Client: My target is the COG complex component COG2 C-terminal domain-containing protein from Diversisporales, possibly just one domain of it.

The target sequence: MNDQPAIEESISSSLSSMQSDLPDLNQKIATILTKRCTETLRQHIRSVITQFRGSNTKPPTEASYFVPHIIKPLITFCKVNKQLLSGKRRNECNSIVADAVALRYYNIVFEHLTTLKKTEESSKIMKRLKKGKSTRSSFFAGNNNGDGSDESGALMSDEDKIRLQILLDVKQFGKEVWVFYSCIFVI

The starting design, a 63-residue minibinder: MSEKELEKEALVYLLEFLIRVAEFRIKAIRASGNLSPAQRRELRQLEERVRQLKKEKAKVLAS

A model of the two together, with the target as the first chain:
């Protein structure tokens, strides 16, 4: 009698039992992977913002270089451990990580867009104060300057270049994650 | 596109992505059948999370 089928069944049964008894392990794995995916994310997003602080930068046309790498620790983990996790456990872990990474990403983006808006408002206030400080007509002209603030319809402000880059980045992030999930969701 | 439109689009995209992932998790839990007490708690938490994300999305769109 060939023992190979009995050995394979015993191994499969042991793996199934381990996976069913370790939901906290799956959560712990997801926590570690989330940390790996997000530990440099704030630094990368800040680099995006600072790259447009200079004259003569062009509007962005593609996502930042770091975006395809955000979930790389998750992708690598899944490839290396494909045989160790059931499809159900793997999908659960992937979903927890994707949720946590995307939430972290949203919070950082929201924080930076808020700071960017405050910086723009402060700059506008400073321009008005300078004009009001010089003379009464300068103060009066400051109230009217809002009409003629546009220099050119062709030029994009540094702040709008940052906003466009952030938009390109988040769209690419969504594509990267959904491509990774295609075998789970699309099927 | 104006600065408000770009900002809204980026934030809304991420919120919609978060909703989609949460709804995927809900669907996966419900499809597993006999739910443990822990799975039932997770399901309720995810459903509340979807409601909160939709509320936040509405705030962003209205701003």
């Amino acid at each position: 009698m060939n023992d190979q089928p009995a050995i394979e069944e015993s191994i499969s049964s042991s793996l199934s039992s381990m996976q069913s008894d370790l939901p906290d392990l799956n959560q712990k794995i997801a926590t570690i992977l989330t940390k790996r995916c997000t530990e440099t994310l704030r630094q990368h997003i800040r680099s995006v913002i600072t790259q447009f602080r200079g004259s003569n930068t062009k509007p962005p046309t593609e996502a930042s270089y770091f975006v395809p790498h955000i979930i790389k620790p998750l992708i690598t983990f899944c490839k290396v451990n494909k045989q160790l996790l059931s499809g159900k456990r793997r999908n659960e872990c992937n979903s927890i990580v994707a949720d946590a990474v995307a939430l972290r990403y949203y919070n950082i983006v929201f924080e930076h867009l808020t700071t960017l808006k405050k910086t723009e408002e402060s700059s506008k206030i400073m321009k008005r104060l300078k004009k009001g400080k010089s003379t009464r007509s300068s103060f009066f002209a400051g109230n009217n300057n809002g009409d003629g603030s546009d220099e050119s319809g062709a030029l994009m402000s540094d702040e709008d270049k940052i906003r466009l880059q952030i938009l390109l980045d988040v769209k690419q992030f969504g594509k990267e994650v959904w491509v990774f999930y295609s075998c789970i969701f699309v099927i | 596109m104006s600065e408000k439109e770009l900002e809204k689009e980026a934030l809304v995209y991420l919120l919609e992505f978060l909703i989609r992932v949460a709804e995927f998790r809900i669907k996966a839990i419900r499809a597993s059948g006999n739910l443990s007490p822990a799975q039932r708690r997770e399901l309720r938490q995810l459903e509340e999370r979807v409601r909160q994300l939709k509320k936040e999305k509405a705030k962003v769109l209205a701003s």

How does it sit on the target?

Consultant: Its first helix lies across a helical surface. In the middle, binder residues Leu11, Tyr13, Leu14, Phe17 and Leu18 cover a largely hydrophobic patch that includes target Tyr106, Val170, Phe173 and Trp178. Near the N terminus, binder Glu3, Glu7 and Glu9 form salt bridges with a basic region made of target Lys117, Arg163 and Lys171. The second helix adds Arg49, paired with target Asp99, and Glu56, hydrogen-bonded to target Tyr106. All structures and outcomes here come from comparing computed models, not from measurements.

Client: What happens when binder Phe24 goes to Ile?

Consultant: Predicted binding is about the same. Phe24, on the first helix, rests against target Phe185, whereas Ile leans on target Trp178. One hydrophobic contact seems to stand in for another. The starting design remains the reference, meaning the best so far, on which each candidate is built.

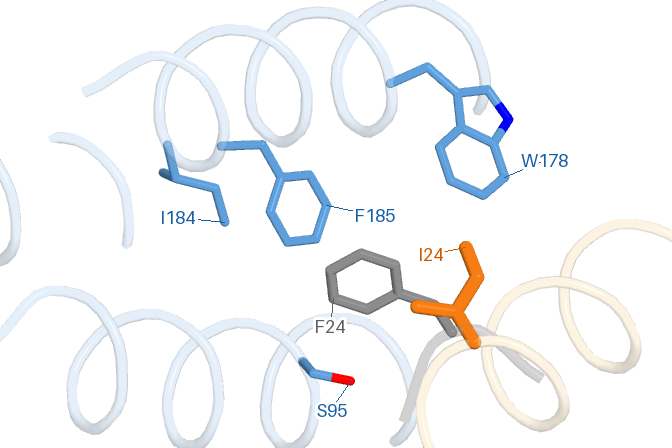
Phe24 to Ile, with the old side chain gray, the new one orange, and target residues including Trp178 and Phe185 blue. These views use one predicted model apiece and draw its polar contacts as dashes; the discussion ignores those that don't recur across predictions.

Client: And Tyr13 to Ala?

Consultant: That makes predicted binding much weaker. Tyr13 lies over target Val170, Lys171 and Gly174 and hydrogen-bonds to the Lys171 backbone, while Ala only grazes Val170. Glycine leaves a hollow in a helix surface, which the ring probably fills and a methyl group cannot.

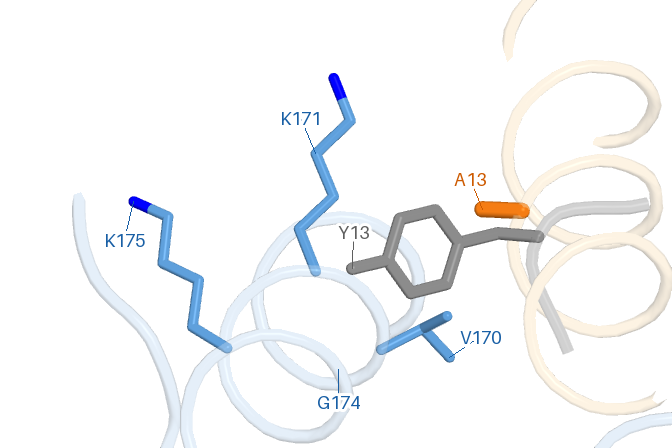
Tyr13 to Ala beside target Val170, Lys171 and Gly174.

Client: What about Leu11 to Trp, Arg20 to Trp and Arg49 to Val together?

Consultant: Predicted binding is far weaker, and the candidate cannot be placed reliably. In the reference, Leu11 fits among target Tyr106, Phe110 and Leu113, Arg20 lies on target Trp178, and Arg49 pairs with target Asp99. Crowding and a lost salt bridge are plausible causes, but the mutations cannot be separated.

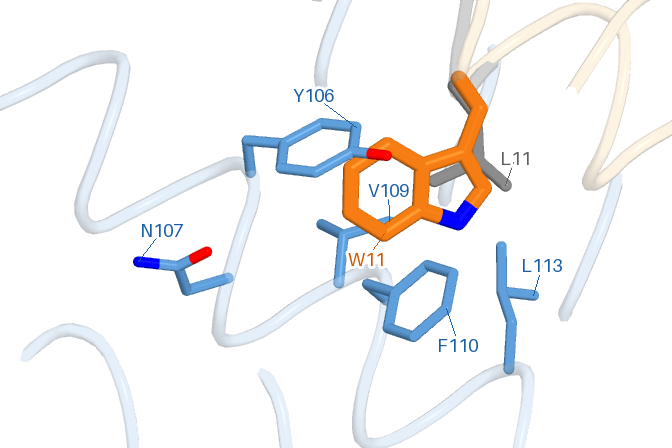
Leu11 to Trp, laid onto the reference pose, near target Tyr106, Phe110 and Leu113.

Client: Suppose the mutations are Leu15 to Tyr, Phe24 to Ser and Ser32 to Glu.

Consultant: Much weaker predicted binding follows, with no trustworthy arrangement of the complex. Leu15 normally touches target Tyr106, Phe24 meets target Phe185, and Ser32 just brushes target Lys88. Ser may give up useful side-chain reach and Tyr may be too bulky, though no new contacts are available to check either idea.

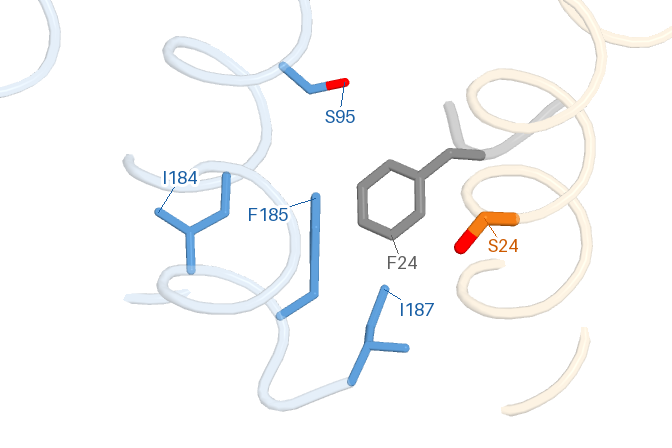
Phe24 to Ser near target Ser95, Ile184 and Phe185.

Client: How about Leu11 to Thr, Tyr13 to Phe, Leu14 to Arg and Phe17 to Asp?

Consultant: This candidate's predicted binding is far weaker, and its position is uncertain. All four sites lie in the hydrophobic centre, with Leu14 against target Tyr105, Tyr106, Val109 and Val170, and Phe17 against target residues including Phe173 and Trp178. Burying charges there would probably be costly, because they must shed water without gaining a partner.

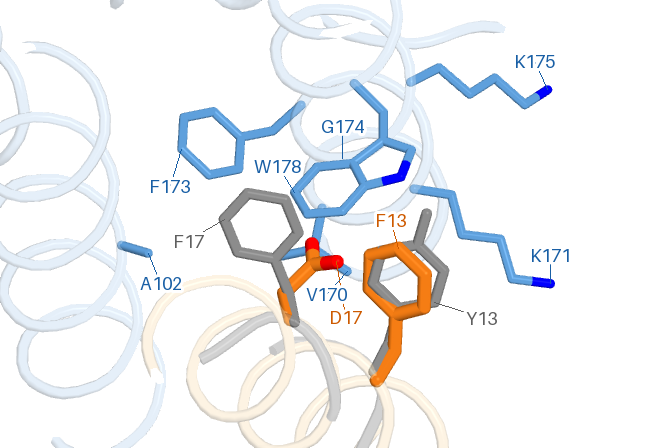
Phe17 to Asp and Tyr13 to Phe, overlaid on the reference pose, with target Val170, Phe173 and Trp178.

Client: What do Glu7 to Ile, Glu9 to Lys and Arg20 to Asn do?

Consultant: They leave predicted binding much weaker, without a dependable pose. Glu7 normally pairs with target Lys117 and Arg163, and Glu9 with target Lys171. Removing one charge and reversing the other likely spoils that match, while shortening Arg20 may cost its contact with target Trp178.

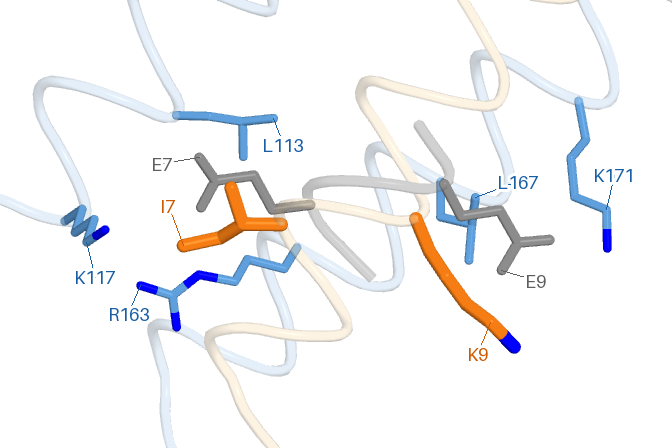
Glu7 to Ile and Glu9 to Lys with target Lys117, Arg163 and Lys171.

Client: And Glu3 to Ser?

Consultant: Predicted binding is stronger. Glu3 forms a salt bridge with target Arg163 but also sits near the target's acidic Glu120 and Asp160. Ser still touches Arg163 and hydrogen-bonds to Asp160, so relief from repulsion appears to outweigh the lost bridge. This candidate becomes the reference.

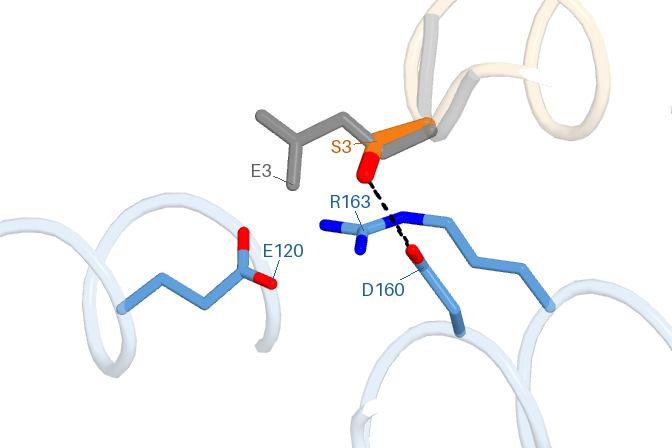
Glu3 to Ser among target Glu120, Asp160 and Arg163.

Client: What about Ser3 to Val, Leu11 to Ile, Leu14 to Phe and Arg25 to Gly?

Consultant: Together they give far weaker predicted binding. Val loses the hydrogen bond to target Asp160. Ile keeps target Leu113 but leaves Tyr106 and Phe110, Phe no longer meets target Phe173, and Gly scarcely reaches target Ser95. These losses may add up, and glycine could also loosen the helix.

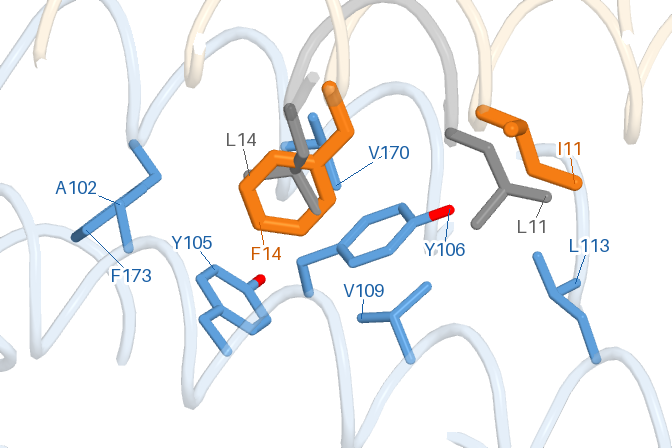
Leu14 to Phe and Leu11 to Ile near target Tyr106, Leu113 and Phe173.

Client: What does Tyr13 to Ala do now that Ser3 is present?

Consultant: Predicted binding is again weaker, though less sharply. The ring's packing and its hydrogen bond to the target Lys171 backbone disappear, leaving faint contact with target Leu167 and Val170. A loss in both backgrounds suggests Tyr13 is an anchor.

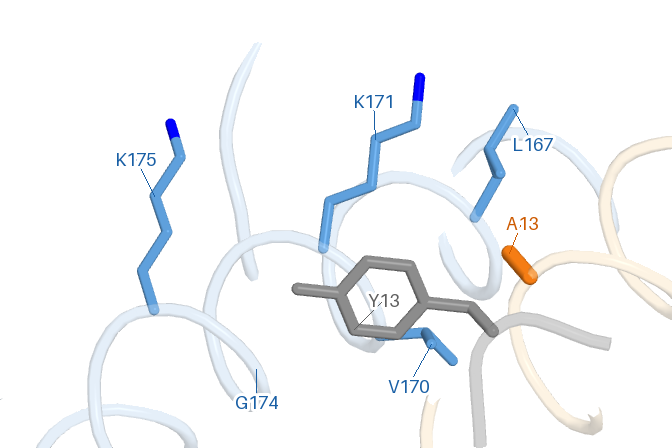
Tyr13 to Ala with target Leu167, Val170 and Lys171.

Client: And Ala10 to Gly, Tyr13 to Asp and Arg49 to Leu?

Consultant: Predicted binding comes out much weaker, with no settled placement. The candidate removes the methyl group touching target Leu167, the Tyr13 ring and the charge paired with target Asp99. Losing the ring is a likely contributor, given the alanine results.

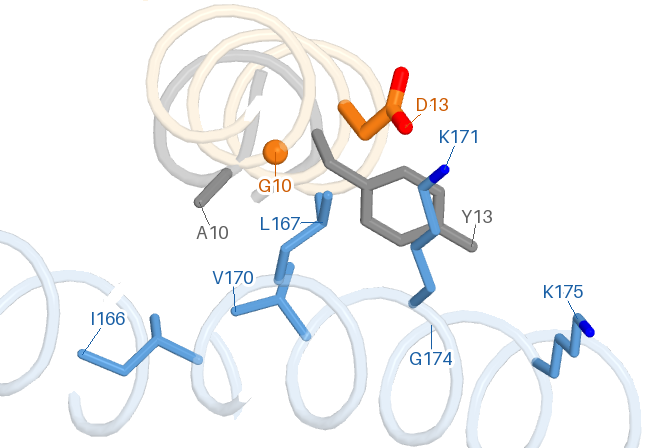
Tyr13 to Asp and Ala10 to Gly beside target Leu167, Val170 and Lys171.

Client: How do Glu7 to Asp, Leu18 to Ala and Glu56 to Arg fare?

Consultant: They make predicted binding stronger. In the current reference, Glu7 only touches target Leu113; Asp keeps that and forms a salt bridge with target Arg163. Ala gives up most of Leu18's contact with target Asp99, Ala102 and Leu103, while Arg56 lies against target Tyr106 in place of a hydrogen bond. Binder Leu11 and Val21 gain contacts, so the helix may settle differently, but no single mutation can take the credit. All three enter the reference.

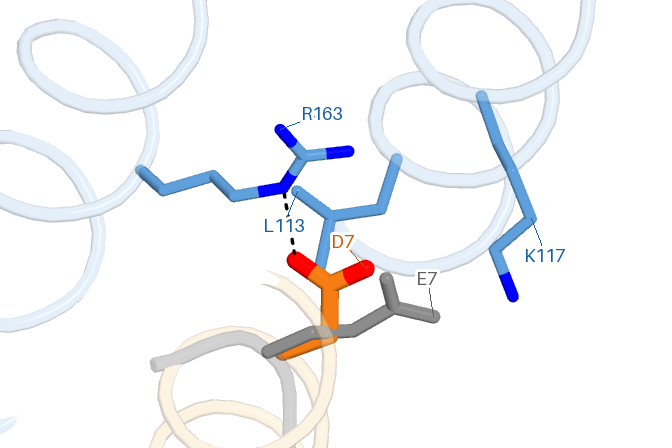
Glu7 to Asp near target Leu113, Lys117 and Arg163.

Client: What about Phe24 to Lys?

Consultant: Predicted binding is essentially unchanged. Phe24 now rests on target Tyr181, and Lys reaches both Tyr181 and Trp178. Its long hydrocarbon stem can probably substitute for the ring against these aromatics. The reference keeps Phe24.

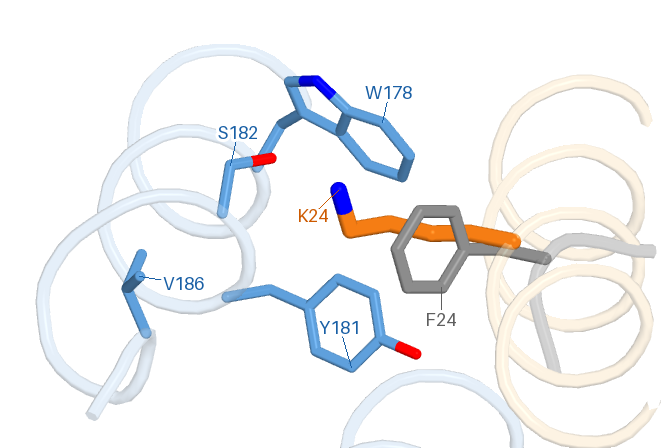
Phe24 to Lys beside target Trp178 and Tyr181.

Client: And Phe24 to Lys combined with Lys27 to Ala, Arg49 to His and Lys59 to Glu?

Consultant: Here predicted binding is stronger. Lys24 again lies against target Trp178 and Tyr181, and His49 replaces the salt bridge to target Asp99 with a hydrogen bond. Positions 27 and 59 have no consistent target contact before or after. On the second helix, Leu53 gains target Leu103 and Arg56 hydrogen-bonds to target Tyr106. Since Lys24 alone is neutral, the gain presumably needs at least one of the others. All four are carried forward.

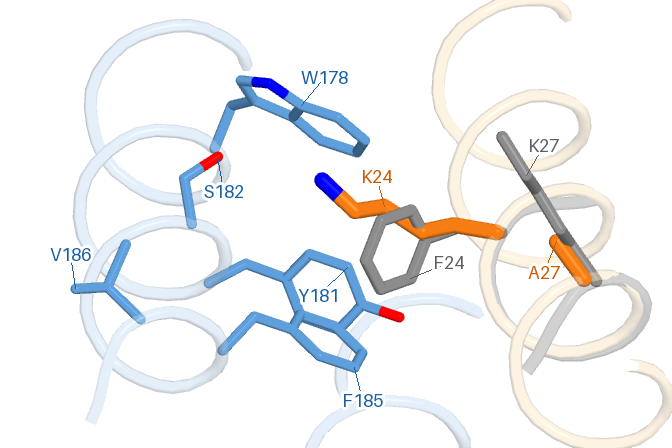
Phe24 to Lys and Lys27 to Ala with target Trp178, Tyr181 and Phe185.

Client: What happens with Glu42 to Asp?

Consultant: Predicted binding holds about level. Glu42, on the second helix, sits near the like-charged target Glu92, and the shorter Asp makes no lasting contact. That repulsion seems to matter little, and the reference stays.

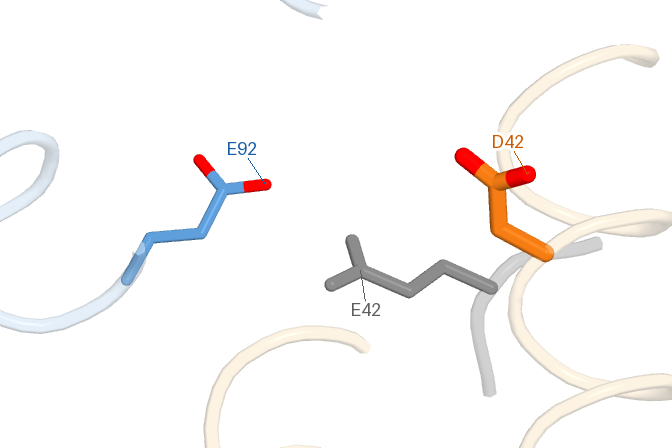
Glu42 to Asp and target Glu92.

Client: How about Ala10 to Ile, Val21 to Ala and His49 to Arg?

Consultant: The result is weaker predicted binding. Ile extends beyond target Leu167 to Leu113, Arg163, Ile166 and Val170. Ala21 trades target Ser95, Ala98, Trp178 and Tyr181 for Asp99, and Arg49 restores its salt bridge. The contacts alone do not explain the decline, although Ile may be wedged into too small a space.

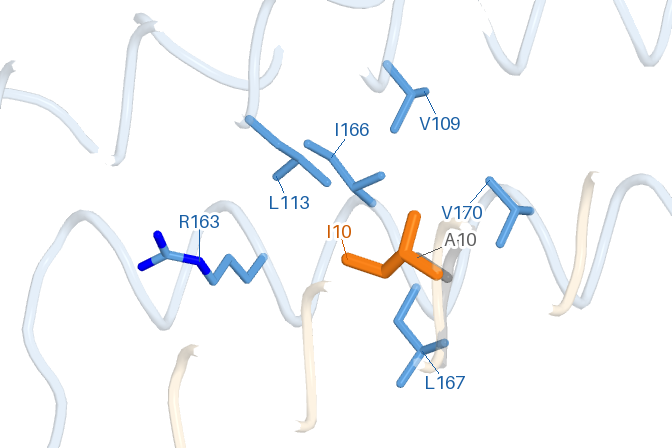
Ala10 to Ile among target Leu113, Ile166, Leu167 and Val170.

Client: And Phe17 to Ile, Arg20 to Glu, Val21 to Ala and Leu35 to Pro?

Consultant: Little changes in predicted binding, so the reference stands. Ile keeps only target Ala102 and Phe173 from Phe17's broad footprint. Glu20 and Ala21 both leave target Trp178, with Ala21 touching Ser95, Ala98 and Asp99 of the target. Position 35, in the loop, stays off the interface. Why these losses cost so little is unclear.

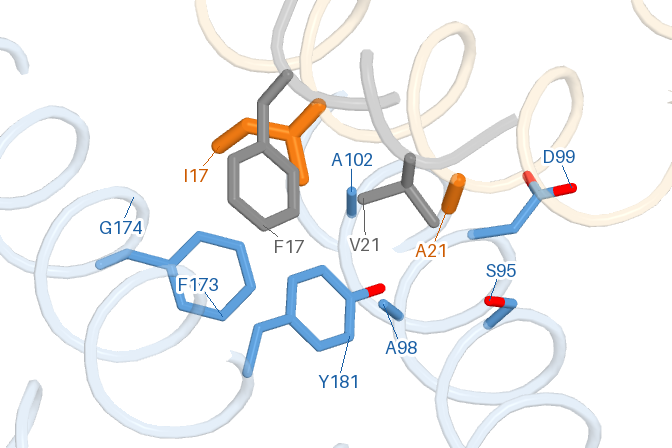
Phe17 to Ile and Val21 to Ala near target Ala98, Ala102 and Phe173.

Client: What about Ser3 to Gln, Glu9 to Leu, Ala10 to Trp and Leu14 to Trp?

Consultant: Predicted binding is far weaker, and no reliable complex emerges. Ser3's hydrogen bond to target Asp160 is at risk, and Leu cannot replace Glu9's salt bridge to target Lys171. Two tryptophans probably also overfill the space that Ala10 and Leu14 occupy by target Leu167 and Val170.

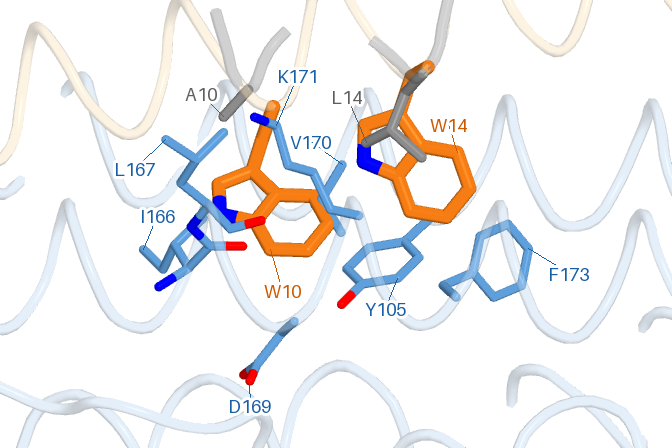
Leu14 to Trp and Ala10 to Trp, placed on the reference pose, with target Tyr105, Leu167 and Val170.

Client: Which design comes out best overall?

Consultant: The one carrying Glu3 to Ser, Glu7 to Asp, Leu18 to Ala, Phe24 to Lys, Lys27 to Ala, Arg49 to His, Glu56 to Arg and Lys59 to Glu. Its predicted binding is far stronger than the starting design's, and its interface is modelled with confidence.

Its sequence: MSSKELDKEALVYLLEFAIRVAEKRIAAIRASGNLSPAQRRELRQLEEHVRQLKKRKAEVLAS

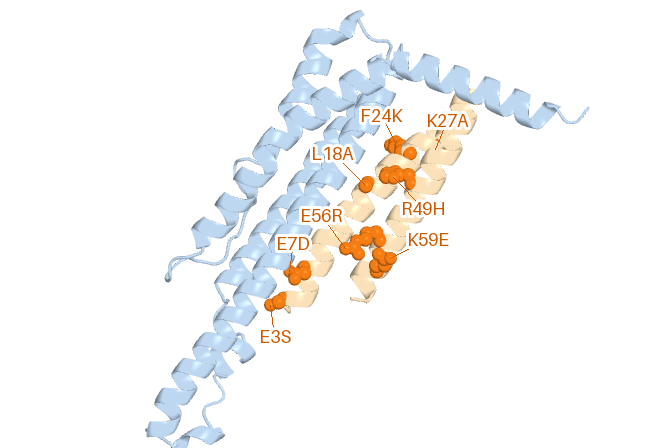
The final complex, with the target pale blue, the binder pale orange and the mutated side chains as orange spheres.

Client: So what does this target want from a binder?

Consultant: The predictions favor a helix with a hydrophobic centre. Tyr13, over target Val170, Lys171 and Gly174, has the clearest support. Leu11, Leu14 and Phe17 fill the neighbouring patch, although Ile17 is tolerated in one combination. The predictions also favor acids at binder positions 7 and 9 facing the target's basic residues, and a small, neutral hydrogen-bonding residue at 3 beside target Asp160. Position 24 accepts Phe, Ile or Lys, while His49 and Arg56 give the second helix polar contacts with target Asp99 and Tyr106.

Avoid removing the Tyr13 ring. Charges in the hydrophobic centre, bulky residues at 10, 11 or 14, and a positive charge at 9 also look unfavorable, though that evidence comes only from combined mutations.